# Redesigning a minibinder against a four helix bundle protein

The target is a four helix bundle protein from Gammaproteobacteria.

Target sequence: MDLVMEVYRATTGFPDTEKFGLTSQMRRAAVSVPANIAEGAGRGTDREFARFLQIARGSLFELETQNLIAKKLGLLPVSHATQDYINEVFALLSNLLKRMKLANP

Starting binder sequence: SEALKARLFELLRMIVHTFKQLREAIAAGGPNTPRAKALRRRIDSLVDELLEVVRQMQQVQREEAAQ

Here is the predicted structure of the unmutated complex.
Amino acid sequence: MDLVMEVYRATTGFPDTEKFGLTSQMRRAAVSVPANIAEGAGRGTDREFARFLQIARGSLFELETQNLIAKKLGLLPVSHATQDYINEVFALLSNLLKRMKLANP
Amino acid sequence: SEALKARLFELLRMIVHTFKQLREAIAAGGPNTPRAKALRRRIDSLVDELLEVVRQMQQVQREEAAQ
């Protein structure tokens, strides 16, 4: 139901030739987003939380690029679901980072 | 704790879903409708709850480090 589940669903139809390439890269990037959010929350300071939110955002940019590559290669259907999830997670991360900057001027 | 982490992910899911609803509401009626405004307020409230969970997780981490 999350971005991770959507990426796994979308890449299931990729050719076996991409199984250890683009498929694994996209899945790793997708998993890294929630993993870094949770890691940052467990670090004990708002500064560390913000740092891991930036790392999570970097993983999301990586996933967005890989999603575009997959579309240009014809590996993804015309469906917009993965990009919609990416956009909503960007909105989440941007909101959190803005809150962290306002709380820690 | 595992309960705090579970709540964190639950709130993250809820916030993402509410952003989706907001995008759909803006597409349907524009950014200034009562629904769009209500969804923005809901997002702010959910983010407040998320940050409180993060503060509690930070407190637990500090207590464990002090032992």

All structures and binding effects described here are inferred by computation rather than observed.

## Step 1: L51I+V54A

In the starting design, our first incumbent, L51I+V54A is predicted to be strongly unfavorable to binding. On binder helix 2, Leu51 rests against target Arg99, and Val54 against target Ala41 and Phe49. The variant cannot be placed reliably, so its contacts are unknown. Alanine may leave a cavity, and the β-branched isoleucine may fit poorly, but their effects cannot be separated. Both substitutions are discarded.

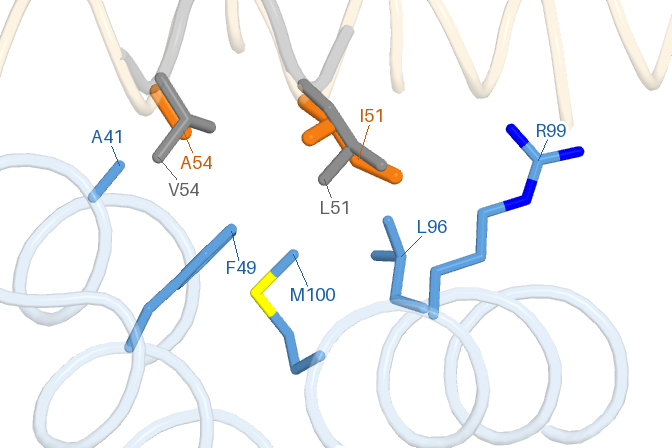
L51I+V54A near target Ala41, Phe49, Leu96, Arg99 and Met100, with old side chains gray, new ones orange and target residues blue. Only one of the repeated predictions is pictured each time, with dashes for its possible hydrogen bonds; only those that persist from model to model count as bonds in the text.

## Step 2: K20R+V47T

In silico, K20R+V47T should raise affinity for the target. On binder helix 1, Lys20 simply touches target Glu88, whereas Arg20 forms a salt bridge with it and reaches target Tyr85. On helix 2, Thr47 keeps valine's contact with target Arg99 and adds a hydrogen bond to target Asn95. Each substitution adds a polar interaction without sacrificing packing, so either could explain the gain. The variant becomes the incumbent.

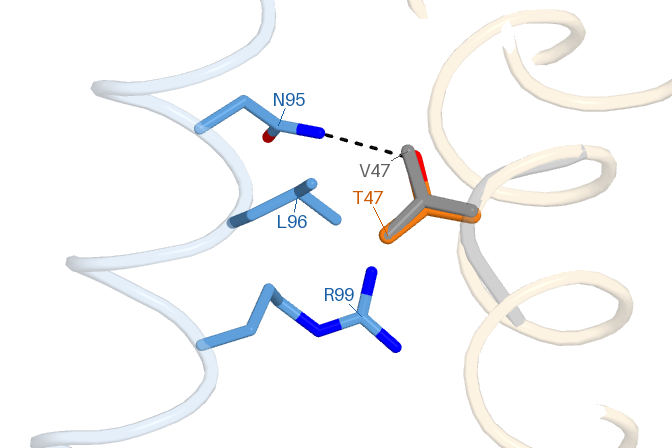
V47T beside target Asn95, Leu96 and Arg99.

## Step 3: V16M+L51K

The V16M+L51K variant shows much poorer predicted binding. In the incumbent, Val16 on helix 1 sits against target Val89 and Leu92, while Leu51 meets target Arg99 and Met100. No dependable bound arrangement emerges for the variant. Lysine would bring a positive charge near target Arg99, and methionine may be too long for valine's place. The incumbent stands.

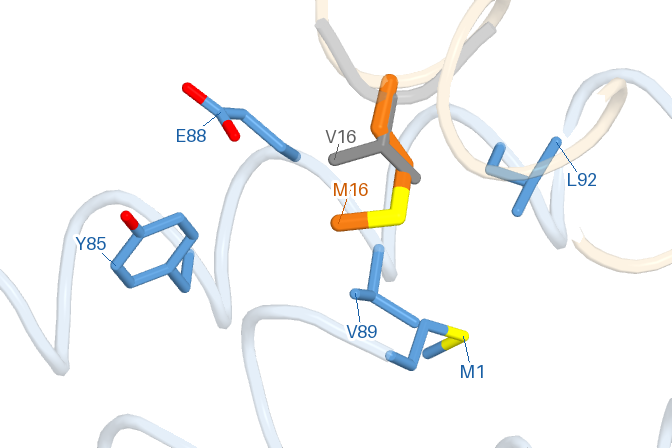
V16M among target Met1, Tyr85, Glu88, Val89 and Leu92.

## Step 4: F9S+V16W

For F9S+V16W, the computed verdict is that binding is destabilized. Phe9 on binder helix 1 covers target Met1, Pro34 and Ala38, but Ser9 makes no lasting contact. Binder Trp16 spreads onto target Met1, Asp2, Leu3 and Tyr85 and hydrogen-bonds to Glu88, while Arg20 gains a salt bridge to target Asp2.

However, binder positions 12 and 16 both lose target Leu92, and Leu8 loses target Ala38. The new contacts apparently cannot replace this hydrophobic packing, and the pair is dropped.

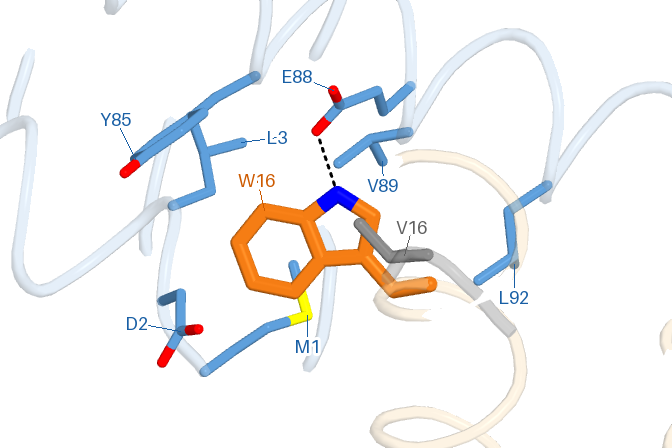
V16W with target Met1, Asp2, Leu3, Tyr85, Glu88, Val89 and Leu92.

## Step 5: F9W+Q61L

When modelled in the incumbent, F9W+Q61L seems unfavorable to binding. Binder Trp9 keeps phenylalanine's partners, but neighboring Leu8 loses target Ala38. Near the end of helix 2, Leu61 contacts target Gly42 and Arg43, where Gln61 touched Gly44. The larger ring may displace its neighbor, or leucine may suit the polar backbone there poorly. Neither substitution is kept.

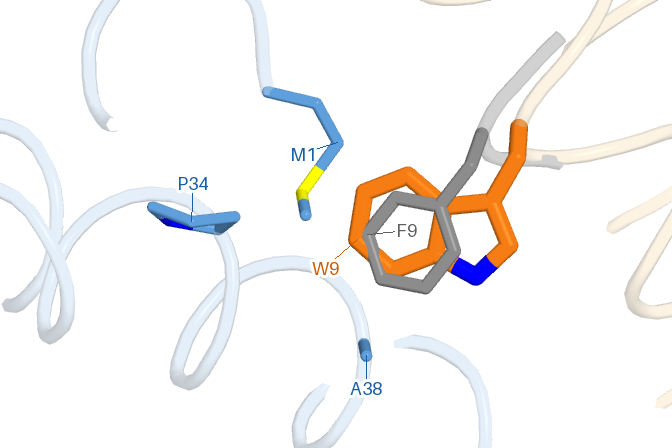
F9W against target Met1, Pro34 and Ala38.

## Step 6: D44E

In silico, D44E should leave affinity about the same. Asp44 on binder helix 2 forms a salt bridge with target Arg99, and so does Glu44. The charge is preserved, and the flexible arginine presumably accommodates the extra methylene group. The incumbent retains Asp44.

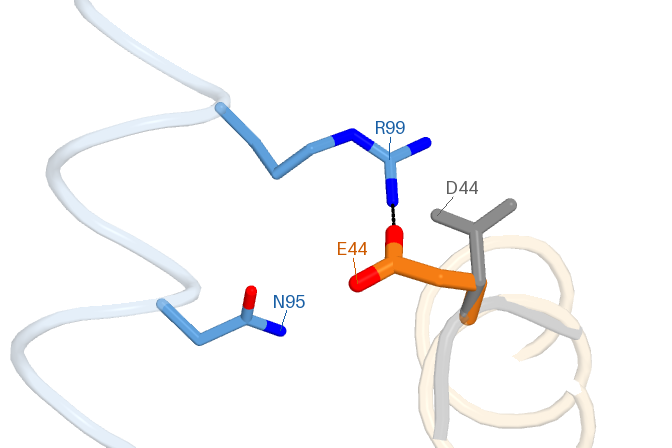
D44E beside target Asn95 and Arg99.

## Step 7: Q61H

The Q61H variant shows essentially unchanged predicted binding. Binder Gln61 touches target Gly44, whereas His61 lies along target Gly42, Arg43 and Gly44 and hydrogen-bonds to the backbone of Gly42 and Arg43. These additions bring no evident benefit, perhaps because they merely replace bonds to water. Gln61 stays.

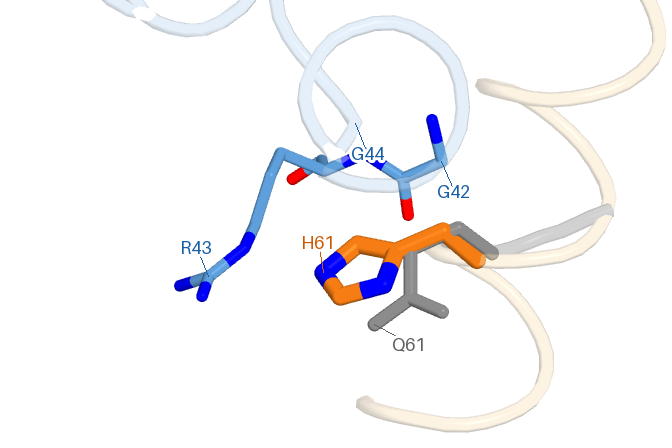
Q61H alongside target Gly42, Arg43 and Gly44.

## Step 8: Q58M

The change Q58M is computed to destabilize binding. Gln58 on binder helix 2 lies against target Gly44 and Thr45, hydrogen-bonding to the Thr45 backbone and to Asp46. Met58 touches all of these and target Phe49 too, but the hydrogen bonds disappear. This single substitution suggests that the amide's bonds are worth more here than broader packing. The incumbent keeps Gln58.

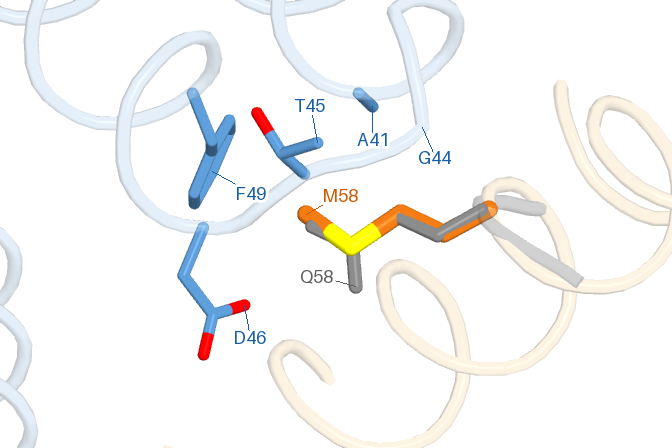
Q58M with target Ala41, Gly44, Thr45, Asp46 and Phe49.

## Step 9: V54Y

Placed in the incumbent, V54Y is predicted to be highly unfavorable to binding. Binder Val54 fits against target Ala41 and Phe49, and with tyrosine there the complex has no trustworthy structure. A space suited to a small aliphatic group probably cannot hold a phenol ring, which would push the helices apart. Val54 is retained.

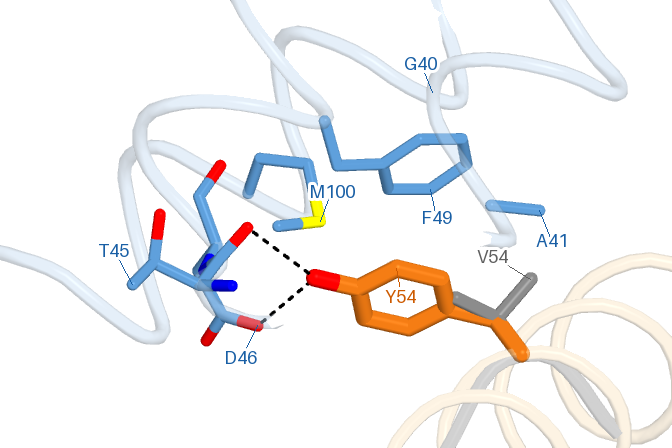
V54Y among target Gly40, Ala41, Thr45, Asp46, Phe49 and Met100.

## Step 10: I43M+Q61E

In silico, I43M+Q61E should lower affinity sharply. Ile43 on binder helix 2 only grazes target Asn95, and Met43 has no persistent partner. Binder position 61 shifts from target Gly44 to Gly42. Farther away, binder Val16 gains target Glu88, but both Val16 and Phe19 lose target Leu92.

The local changes hardly explain so large an effect. Disturbed packing on helix 1 may, although it cannot be traced to either substitution. Both are discarded.

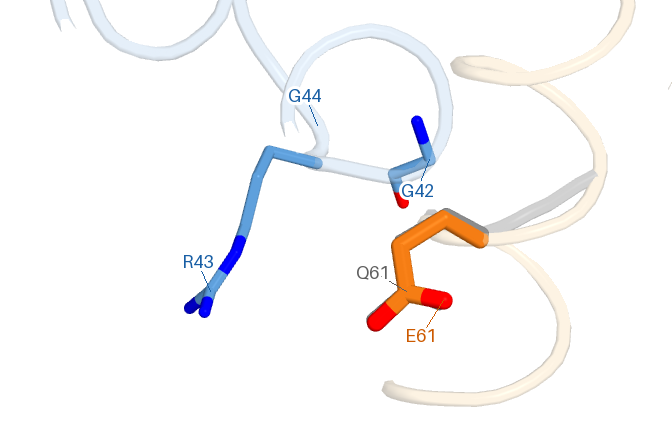
Q61E near target Gly42, Arg43 and Gly44.

## Step 11: T47V+Q61A

The T47V+Q61A variant shows about the same computed binding as the incumbent. Binder Val47 still meets target Arg99 but cannot hydrogen-bond to Asn95. Ala61 only brushes target Gly42 and Gly44, and binder Asp44 loses its salt bridge to target Arg99. The contacts do not explain the neutral result: the losses may be cheap, or the substitutions may offset each other. The incumbent is unchanged.

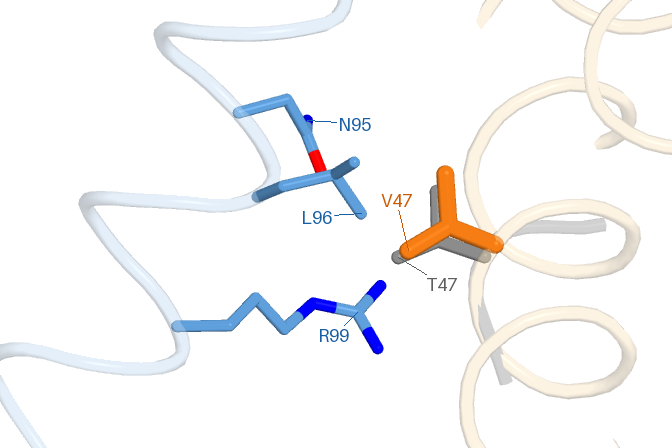
T47V beside target Asn95, Leu96 and Arg99.

## Step 12: R13K

For R13K, the predicted verdict is neutral for binding. Arg13 on binder helix 1 leans on target Asp2, which the shorter Lys13 scarcely reaches. Meanwhile binder His17 gains a hydrogen bond to that aspartate. With the charge conserved, one peripheral contact may simply stand in for another. The substitution is not adopted at this step.

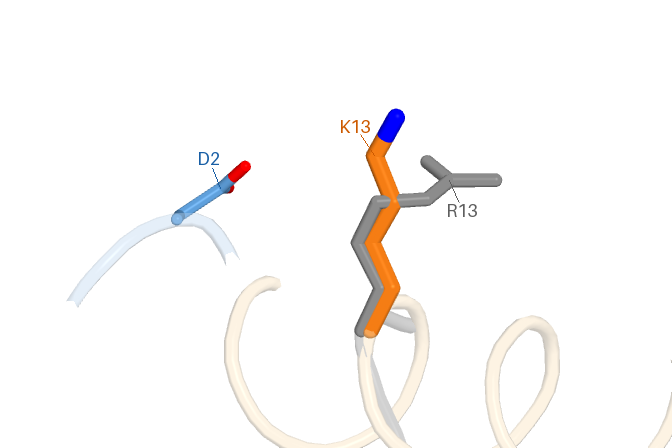
R13K next to target Asp2.

## Step 13: L12Q

Modelled in the incumbent, L12Q seems favorable to binding. Leu12 on binder helix 1 nestles against target Ile37 and Leu92, and Gln12 keeps the same partners. Glutamine's methylene groups can pack against hydrophobic residues, but its amide gains no hydrogen bond to the target, so the contacts leave the improvement unexplained. This variant becomes the incumbent.

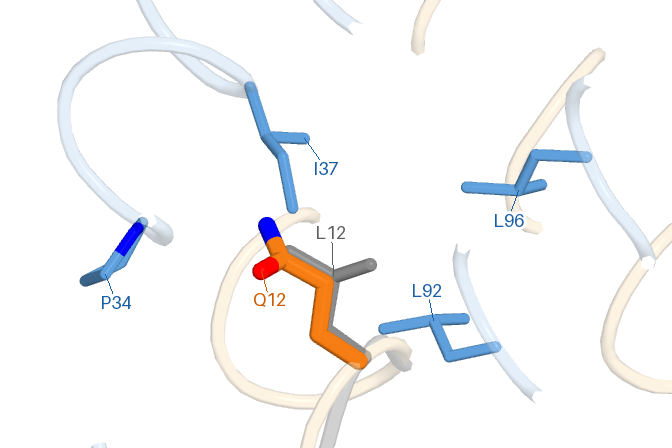
L12Q among target Pro34, Ile37, Leu92 and Leu96.

## Step 14: Q61A

In silico, Q61A should raise affinity. In the current incumbent, Gln61 lies along target Gly42, Arg43 and Gly44. Ala61 only skims the glycines, while binder Arg62 now packs against target Gly44. A small side chain may let the helix end settle against this loop.

Ala61 is carried forward. Its benefit hints that T47V masked a gain in step 11, although the background now differs at binder position 12.

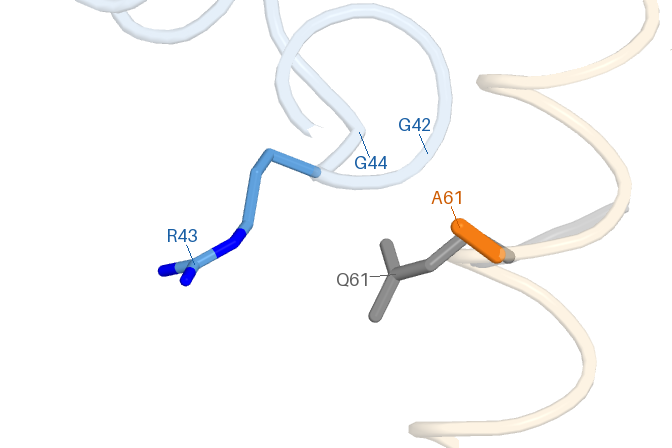
Q61A alongside target Gly42, Arg43 and Gly44.

## Step 15: R23E+T47I

The R23E+T47I variant shows far poorer predicted binding. Arg23 on binder helix 1 forms salt bridges with target Asp84 and Glu88, whereas Glu23 makes only glancing contact with Glu88. Binder Ile47 touches target Asn95 and Arg99 without threonine's hydrogen bond. Binder Phe19 also loses target Leu92 and Asn95, though Leu51 gains target Leu96.

Charge reversal opposite an acidic patch is a plausible cause, but isoleucine may contribute. The incumbent stands.

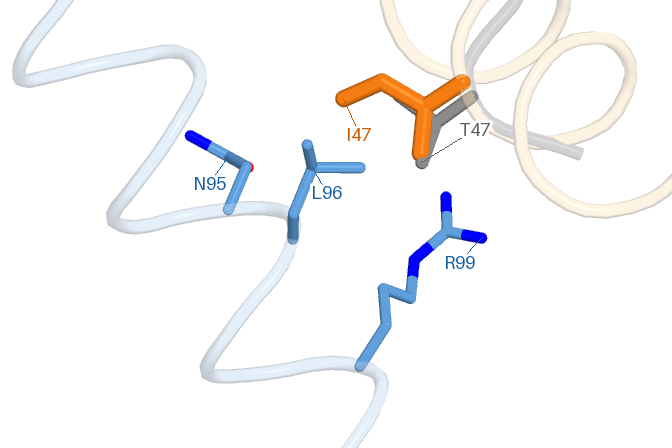
T47I beside target Asn95, Leu96 and Arg99.

## Step 16: F19Y+L51R

The change F19Y+L51R is computed to be severely destabilizing for binding. Binder Phe19 lies across target Glu88, Ala91, Leu92 and Asn95, and binder Leu51 against target Arg99 and Met100. The variant finds no convincing position on the target. Arginine, like lysine in step 3, may be repelled by target Arg99, while tyrosine's hydroxyl may be costly to bury. Neither effect is isolated, and neither substitution is kept.

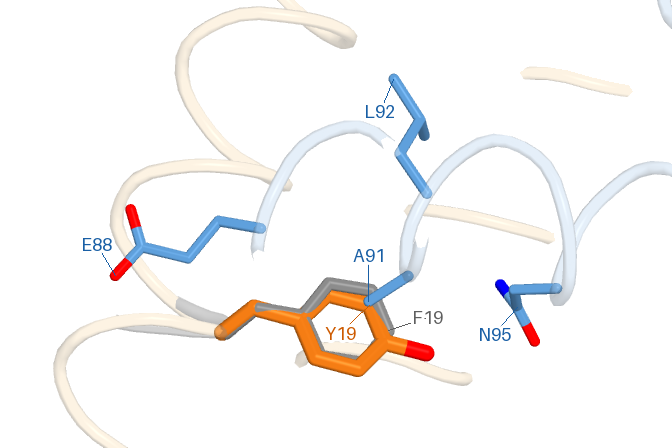
F19Y, overlaid on the incumbent's pose, with target Glu88, Ala91, Leu92 and Asn95.

## Step 17: R13K+D44E

Placed in the incumbent, R13K+D44E is predicted to favor binding. Binder Lys13 has less contact with target Asp2 than arginine does. Binder Glu44 preserves aspartate's salt bridge and backbone hydrogen bond to target Arg99. These contacts do not account for the gain. Each substitution was neutral alone in an earlier incumbent, so the effect may depend on their pairing or on the intervening changes. Both are adopted.

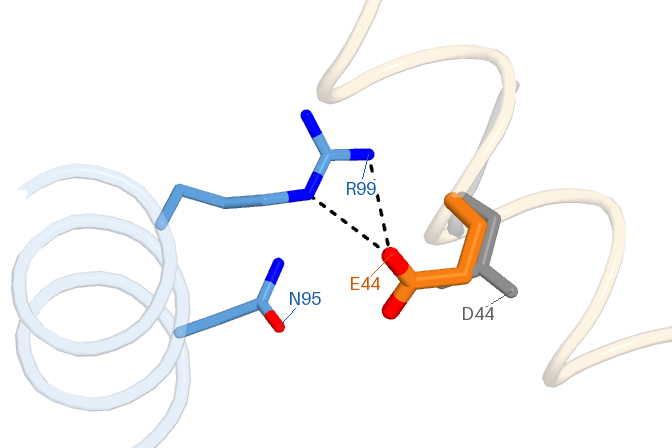
D44E near target Asn95 and Arg99.

## The resulting design

The best design overall carries L12Q+R13K+K20R+D44E+V47T+Q61A. It is predicted to bind far better than the starting design, and its interface is modelled with confidence.

Final binder sequence: SEALKARLFELQKMIVHTFRQLREAIAAGGPNTPRAKALRRRIESLTDELLEVVRQMQQVAREEAAQ

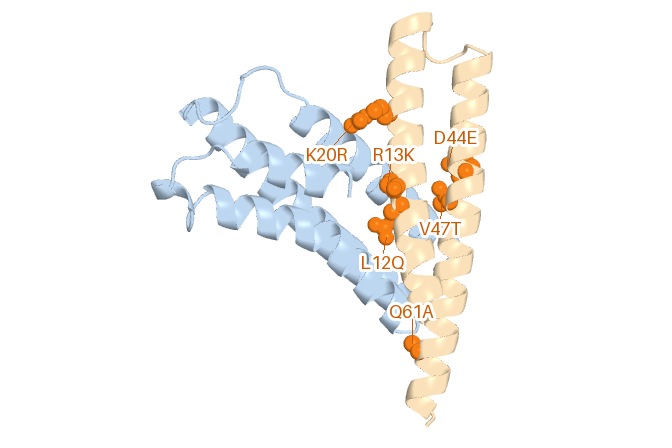
The whole final complex, with the target pale blue, the binder pale orange and side chains that differ from the start as orange spheres.

## What this target wants from a binder

The predictions favor a closely fitted hydrophobic center. Binder Ile15, Val16 and Phe19 gather around target Leu92, and variants that lose packing there all fare worse. Binder Leu8 and Phe9 cover target Ala38 and Met1. On helix 2, Leu50, Leu51, Val54 and Met57 meet a target surface running from Leu96 and Met100 to Phe49 and Ala41. Binder position 12 is an exception, preferring glutamine to leucine despite its nonpolar partners.

Around this center, the predictions favor complementary polar groups. Arginines at binder positions 20 and 23 face the target's Asp84 and Glu88 patch, while acidic residues at binder positions 44 and 48 pair with target Arg99. Binder Thr47 offers a hydroxyl to target Asn95, and binder Gln58 an amide to target Thr45 and Asp46. Beside them, the predictions favor a small alanine at binder position 61, with Arg62 engaging target Gly44.

The clearest things to avoid are a bulky ring at binder position 54 and loss of the amide at 58. Evidence from paired substitutions also cautions against positive charge at 51, negative charge at 23, larger residues at 16 and replacement of Phe9. Added contacts alone are a poor guide: the predictions favor designs that preserve the central packing and match the charges around it.